Antibody Fv variants against a DUF424 domain-containing protein

Target, a DUF424 domain-containing protein: MPQLRIRHTQGETLVTICDEELIGEKFEEGELKLEVKNSFYEGKEASVEECINALKEATIANLVGSIVKHAIKAQIINPKNVLRIQDVPHAQMARL

Starting Fv, numbered sequentially along each chain: VH: QVELVQSGAEVKKPGESLKISCKGSGYTITDYGIGWVRQAPGKGLEWMGIINPEKGYTRYSPSFQGQVTISADKSISTAYLQWSSLKASDTAMYYCARGSWSGNRFYFDYWGQGTLVTVSS VL: DIALTQPASVSGSPGQSITISCTGTSSDSSGVLYLSWYQQHPGKAPKLMIYEATKRPSGVSNRFSGSKSGNTASLTISGLQAEDEADYYCSSLDFETVIIVFGGGTKLTVL

Nothing was measured; every structure and outcome here is a computed prediction.

Under VL Ser29Asp and Tyr34Thr, the interface was predicted to become much weaker, so the starting design remained the baseline. In CDR-L1, Ser29 had made a backbone hydrogen bond with target Lys33, and Tyr34 had rested against target Asn81. The variant could not be placed reliably on the target, leaving open whether the added charge or the lost ring mattered more.

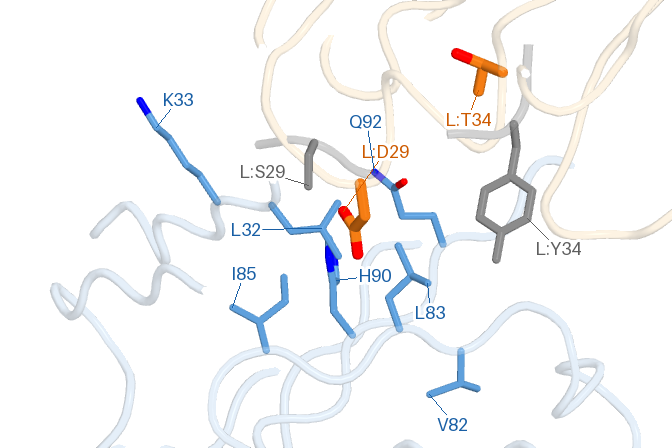
VL Ser29Asp and Tyr34Thr near target Lys33, Leu83 and His90, with old side chains gray, new ones orange and target residues blue. Throughout, dashed lines are the polar contacts of just the one model drawn; the text counts only contacts that most of the models share.

VL Gly31Gln with Glu96Ile yielded a binder predicted to grip less firmly than the baseline. Gly31 in CDR-L1 had only grazed target Gln92, while Glu96 in CDR-L3 had formed a salt bridge with target Lys37 and leaned on Phe40. Isoleucine cannot pair with a charge, which may explain the loss, but the binding geometry was uncertain and neither change was isolated.

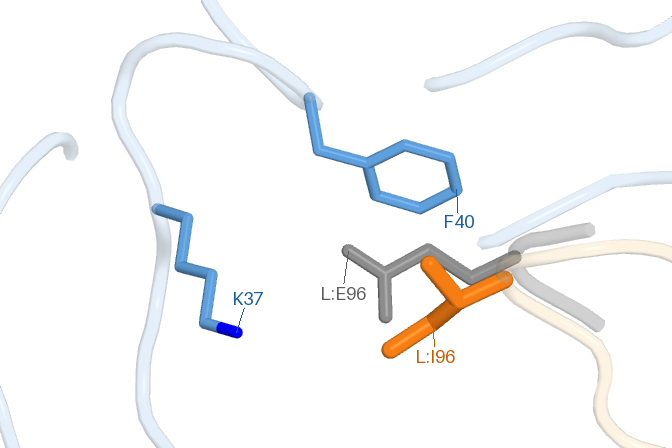
VL Glu96Ile beside target Lys37 and Phe40.

The computed verdict on VH Arg59Asn with VL Leu93Met and Phe95Leu was greatly reduced binding. Arg59 in CDR-H2 had lain against target Gln10 and formed a salt bridge with Glu12. In CDR-L3, Leu93 had made only marginal contact, whereas Phe95 had covered target Gln92, Met93 and Ala94 and hydrogen-bonded through its backbone to Asn62. A charge and an aromatic ring were removed together, and no dependable pose emerged.

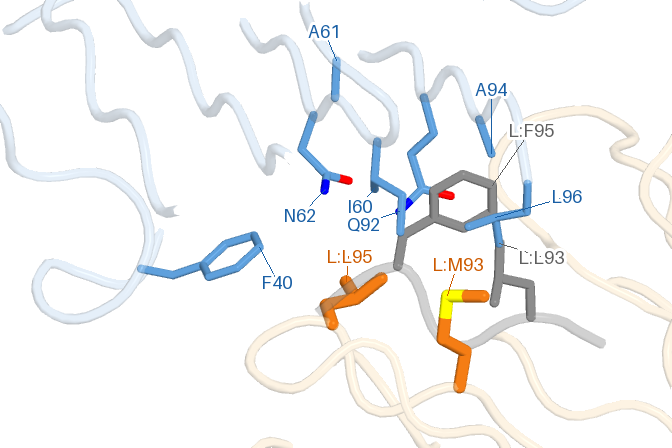
VL Phe95Leu and Leu93Met near target Ile60, Asn62, Gln92 and Ala94.

The variant with VH Arg59Gln and VL Phe95Lys and Glu96Trp was expected to bind far less tightly than the baseline. It removed the partners of target Glu12 and Lys37 and put a flexible, charged side chain where the phenyl ring had lain along a target strand. Its position on the target was unresolved, and any of the three changes could have contributed.

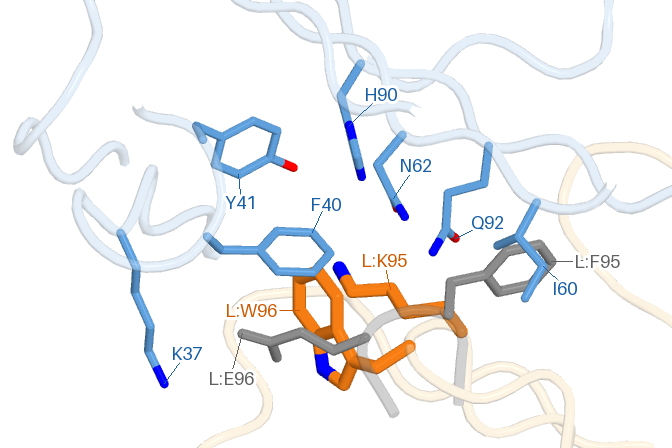
VL Phe95Lys and Glu96Trp near target Lys37, Phe40, Asn62 and Gln92.

Under VH Asn104Gly, the modelled interface became stronger, and this variant became the baseline. The CDR-H3 asparagine had pressed against target Met93; the glycine just brushed target Glu12. The binder shifted: VL Leu33 moved from target Leu83 to Asn81, and VL framework residue Asn71 reached target Leu32, while VH Trp101 left target Arg95 and VL Ser30 lost its hydrogen bond to target His90. Glycine's small size and flexibility may have allowed a better overall fit.

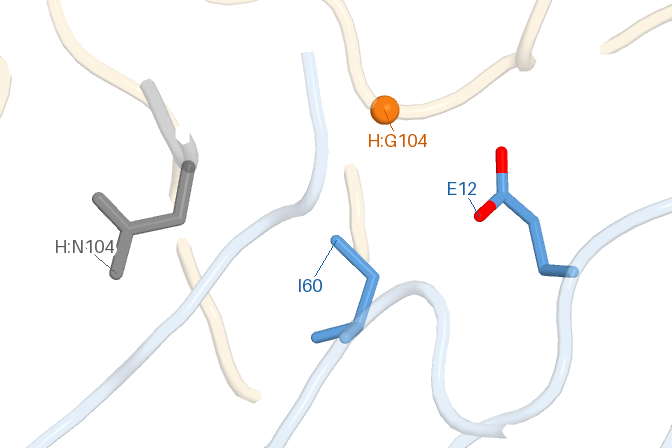
VH Asn104Gly near target Glu12 and Ile60, with the old binder laid onto the new pose.

VH Arg105Ile gave a binder with a much weaker predicted grip. This CDR-H3 arginine had only skimmed target Arg95 and Leu96, and isoleucine held no lasting contact. VL Ser27 gained a backbone hydrogen bond with target Glu35, while VL Leu33 left target Asn81. These small differences did not explain so large a loss.

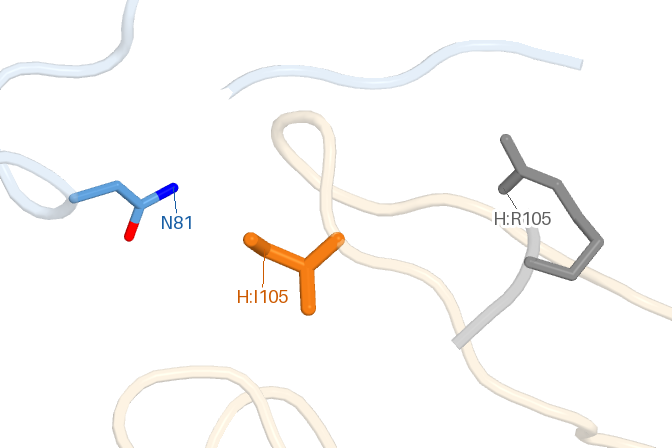
VH Arg105Ile near target Asn81, with the old binder superimposed on the new pose.

For VL Phe95Asn, the predicted verdict was sharply reduced binding. No reliable pose replaced the one in which the ring had covered target Gln92, Met93 and Ala94. Asparagine could in principle keep the backbone bond to target Asn62, so this single change pointed to the large nonpolar side chain as the important feature.

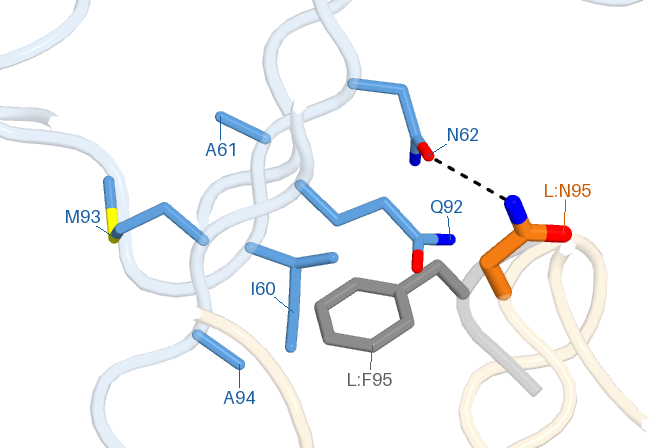
VL Phe95Asn beside target Asn62, Gln92, Met93 and Ala94.

The variant combining VH Trp101Tyr and Gly103Asn with VL Ser30Gly was expected to bind more tightly, and all three changes entered the baseline. In CDR-H3, Trp101 had been left with a glancing contact to target Gly11. Tyr101 lay against target Ala94, Arg95 and Leu96 and hydrogen-bonded to the Leu96 backbone. Gly103 had scarcely reached target Glu12, whereas the Asn103 amide hydrogen-bonded to target Asn78. VL Ser30's bond to target Gln92 gave way to one from the VL Gly31 backbone. A closer CDR-H3 fit was a plausible reason, though no single change could be credited.

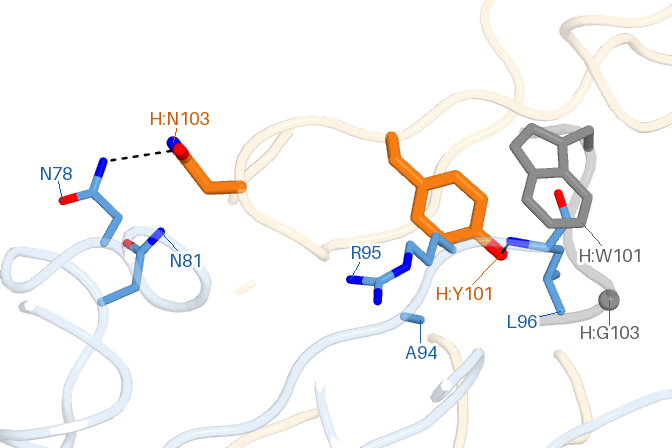
VH Trp101Tyr and Gly103Asn near target Asn78, Ala94, Arg95 and Leu96, with the old binder laid onto the new pose.

With VH Thr58Ala and VL Val32Ile, the predicted interface grew stronger, and both changes were carried forward. VH position 58, in CDR-H2, only brushed target Gln10 before and after, and VL position 32, in CDR-L1, made no stable contact either way. VL Glu96 gained packing against target Lys37, while VH Tyr101 lost its hydrogen bond to target Leu96. The benefit was presumably indirect.

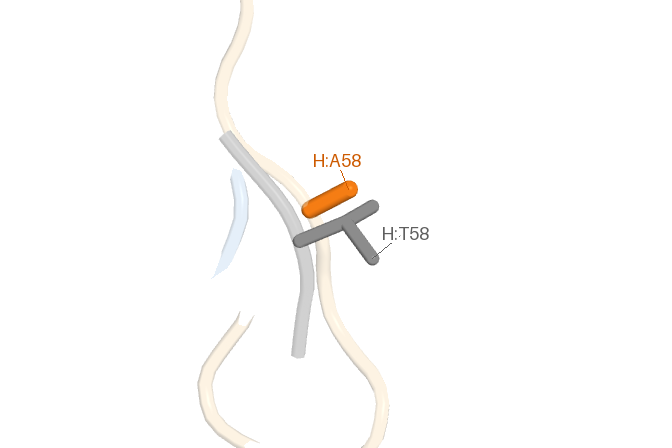
VH Thr58Ala, with no target residue close enough to be drawn.

VH Asp31Tyr produced a binder modelled to hold the target less firmly than the baseline. The CDR-H1 aspartate had lightly touched target Leu96. The bulkier tyrosine found no steady partner, and VL Glu96 lost its packing against target Lys37, possibly through a small adjustment across the interface.

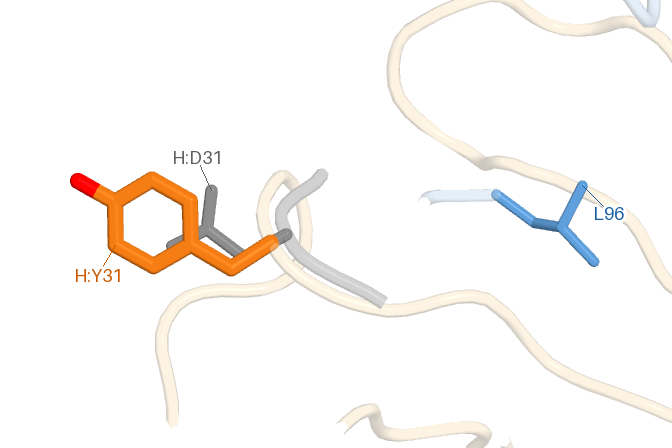
VH Asp31Tyr near target Leu96.

The computed verdict on VL Phe95Leu alone was greatly reduced binding. Without the ring over target Gln92, Met93 and Ala94, the binder had no well-defined placement. Hydrophobicity alone therefore seemed insufficient, and this strand probably suited a broad, flat side chain better than a branched one.

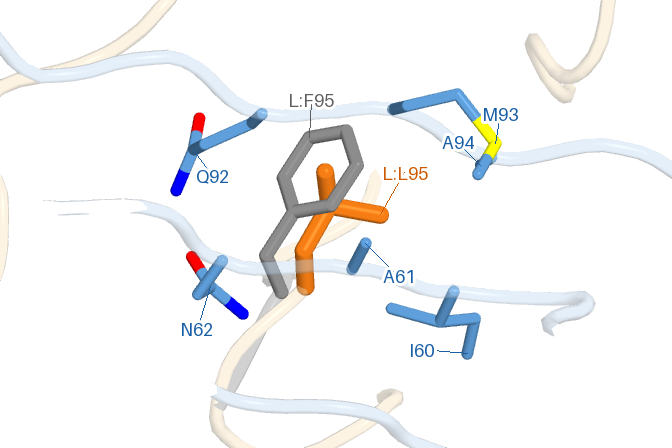
VL Phe95Leu beside target Asn62, Gln92, Met93 and Ala94.

Taken alone, VH Asp31Ser was expected to bind about as tightly as the baseline, and it was not kept. Serine grazed target Leu96 just as aspartate had. The negative charge appeared dispensable, suggesting that tyrosine's drawback here had been its bulk.

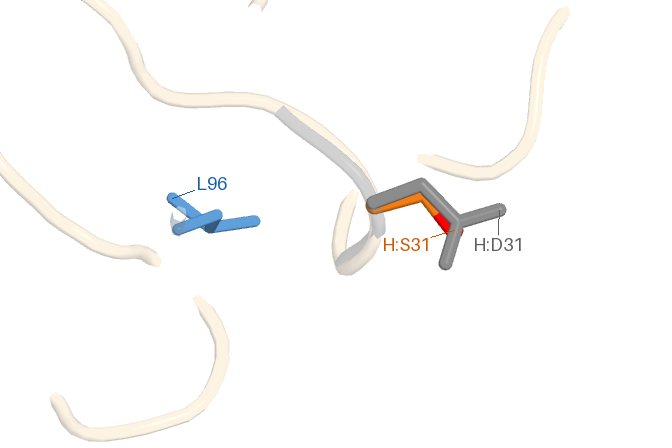
VH Asp31Ser near target Leu96.

Under VL Gly31Phe and Leu33Pro, the modelled interface became much weaker. Phe31 kept the backbone bond to target Gln92 but added no packing. Leu33, which in this baseline sat against target Leu32 and Leu83, gave way to a proline against target Asn81. Although VL Tyr34 gained contacts with target Gln92, VH Arg59 lost its salt bridge, VH Tyr101 left target Ala94 and VH Asn103 lost its bond to target Asn78. A reshaped CDR-L1 may have unseated VH.

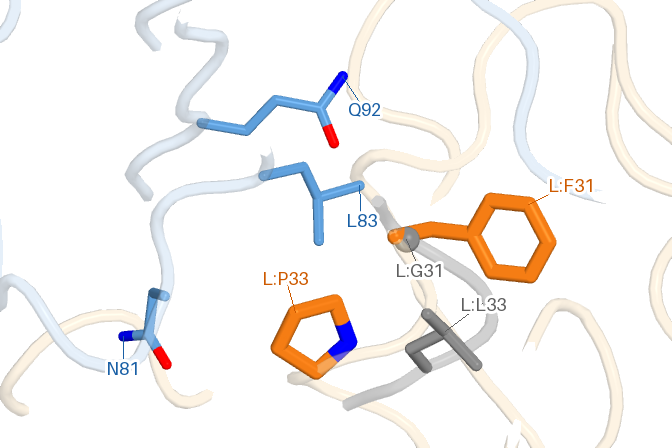
VL Leu33Pro and Gly31Phe near target Asn81, Leu83 and Gln92, with the old binder superimposed on the new pose.

VH Ala58Thr, Tyr101Trp and Asn103Gly, which restored three starting residues, yielded a far looser predicted grip. Trp101 only skimmed target Ile60, Ala94 and Arg95, where tyrosine had packed along the target's last three residues. Gly103 gave up hydrogen bonds to target Asn78 and Asn81. VH Arg59 also lost its salt bridge with target Glu12, and new packing there by VL Val98 apparently did not compensate.

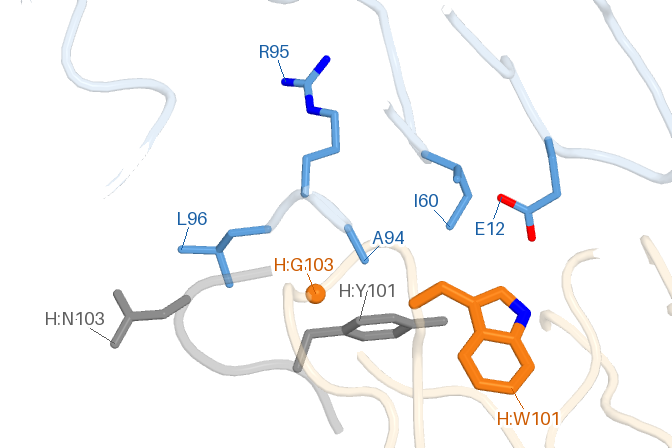
VH Tyr101Trp and Asn103Gly near target Glu12, Ile60, Ala94 and Arg95, with the old binder laid onto the new pose.

For VH Gly33Ser with VL Leu33Asn and Tyr34Asp, the predicted verdict was reduced binding. VH position 33, in CDR-H1, stayed at the fringe of target Leu96. The two short polar VL side chains lost the packing against target Leu32, Leu83 and Asn81, plausibly because they offered little nonpolar surface. VH Arg105 and Phe106 gained contacts, but VH Tyr101 left target Ala94 and Leu96, and VL Ser27 lost its bond with target Glu35.

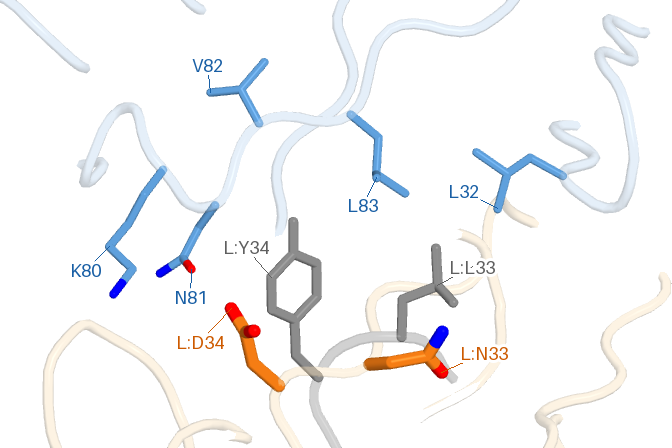
VL Leu33Asn and Tyr34Asp near target Leu32, Asn81 and Leu83.

The variant with VH Tyr101Trp and Asn103Gly plus VL Gly30Tyr was expected to bind much less tightly than the baseline. Where glycine had hardly touched, VL Tyr30 contacted target Asn81, Leu83, His90, Ala91 and Gln92. However, VL Gly31 lost its bond to target Gln92, VH Trp101 missed target Leu96, and VH Gly103 lost target Asn78 while keeping the backbone bond to Asn81. Extra contact in one loop did not ensure a better design.

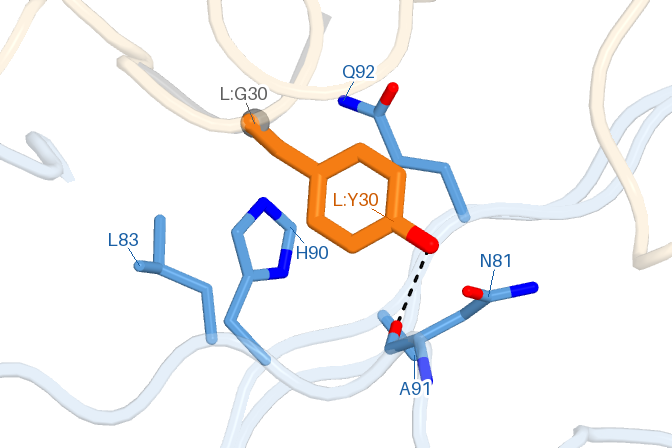
VL Gly30Tyr among target Asn81, Leu83, His90, Ala91 and Gln92.

Under VH Tyr101Trp and Asn103Gly with VL Gly30Val, the predicted interface became much weaker. VL Val30 settled against target Leu83 and His90, but VL Asp28 lost its hold on that histidine and VL Ser27 its bond with target Glu35. VH Trp101 kept only target Arg95, and VH Gly103 again missed target Asn78. Every variant with this pair of VH reversions fared far worse, which implicated the pair, although it was never tested alone.

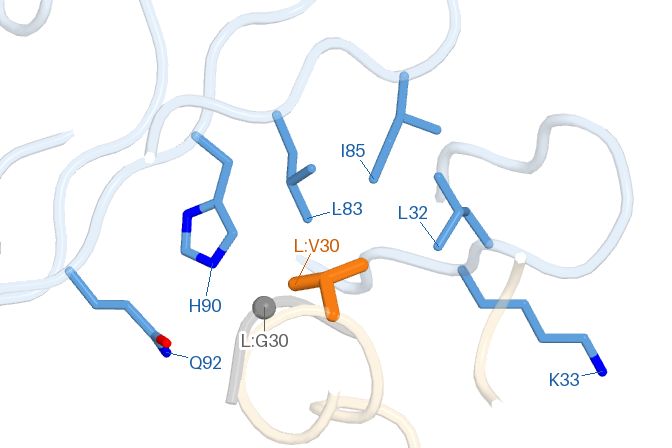
VL Gly30Val near target Leu83, His90 and Gln92.

The best design carried VH Thr58Ala, Trp101Tyr, Gly103Asn and Asn104Gly with VL Ser30Gly and Val32Ile, and was predicted to bind far better than the start.

Its sequence: VH: QVELVQSGAEVKKPGESLKISCKGSGYTITDYGIGWVRQAPGKGLEWMGIINPEKGYARYSPSFQGQVTISADKSISTAYLQWSSLKASDTAMYYCARGSYSNGRFYFDYWGQGTLVTVSS VL: DIALTQPASVSGSPGQSITISCTGTSSDSGGILYLSWYQQHPGKAPKLMIYEATKRPSGVSNRFSGSKSGNTASLTISGLQAEDEADYYCSSLDFETVIIVFGGGTKLTVL

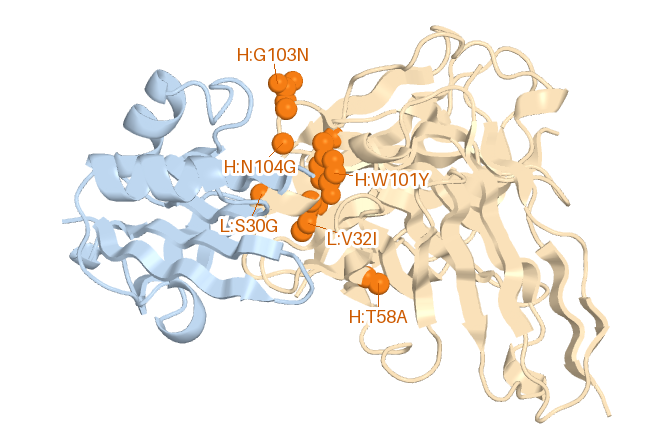
The whole final complex, with the target pale blue, the binder pale orange and side chains that differ from the start as orange spheres.

The predictions favored a binder that covered the target's C-terminal stretch from Gln92 to Leu96. The clearest preference was for phenylalanine at VL 95, where neither leucine nor asparagine would serve. In CDR-H3 they favored VH Gly104, which finally paired its backbone with target Ala94, and Arg105 over isoleucine. VH Tyr101 against the target's end and Asn103 at target Asn78 and Asn81 were supported together rather than individually.

Around that center, on evidence from combined changes, the predictions favored a positive VH Arg59 opposite target Glu12, a negative VL Glu96 opposite target Lys37, a nonpolar VL Leu33 against target Leu32 and Leu83, and an aromatic VL Tyr34 at target Asn81. The best design also had glycines at VL 30 and 31, with CDR-L1 backbone bonds to target Lys33, Glu35 and Gln92. The predictions disfavored variants that removed the salt bridges or the VL Phe95 ring, put short polar residues at VL 33 and 34, or added bulk at VH 31, VL 30 or VL 31.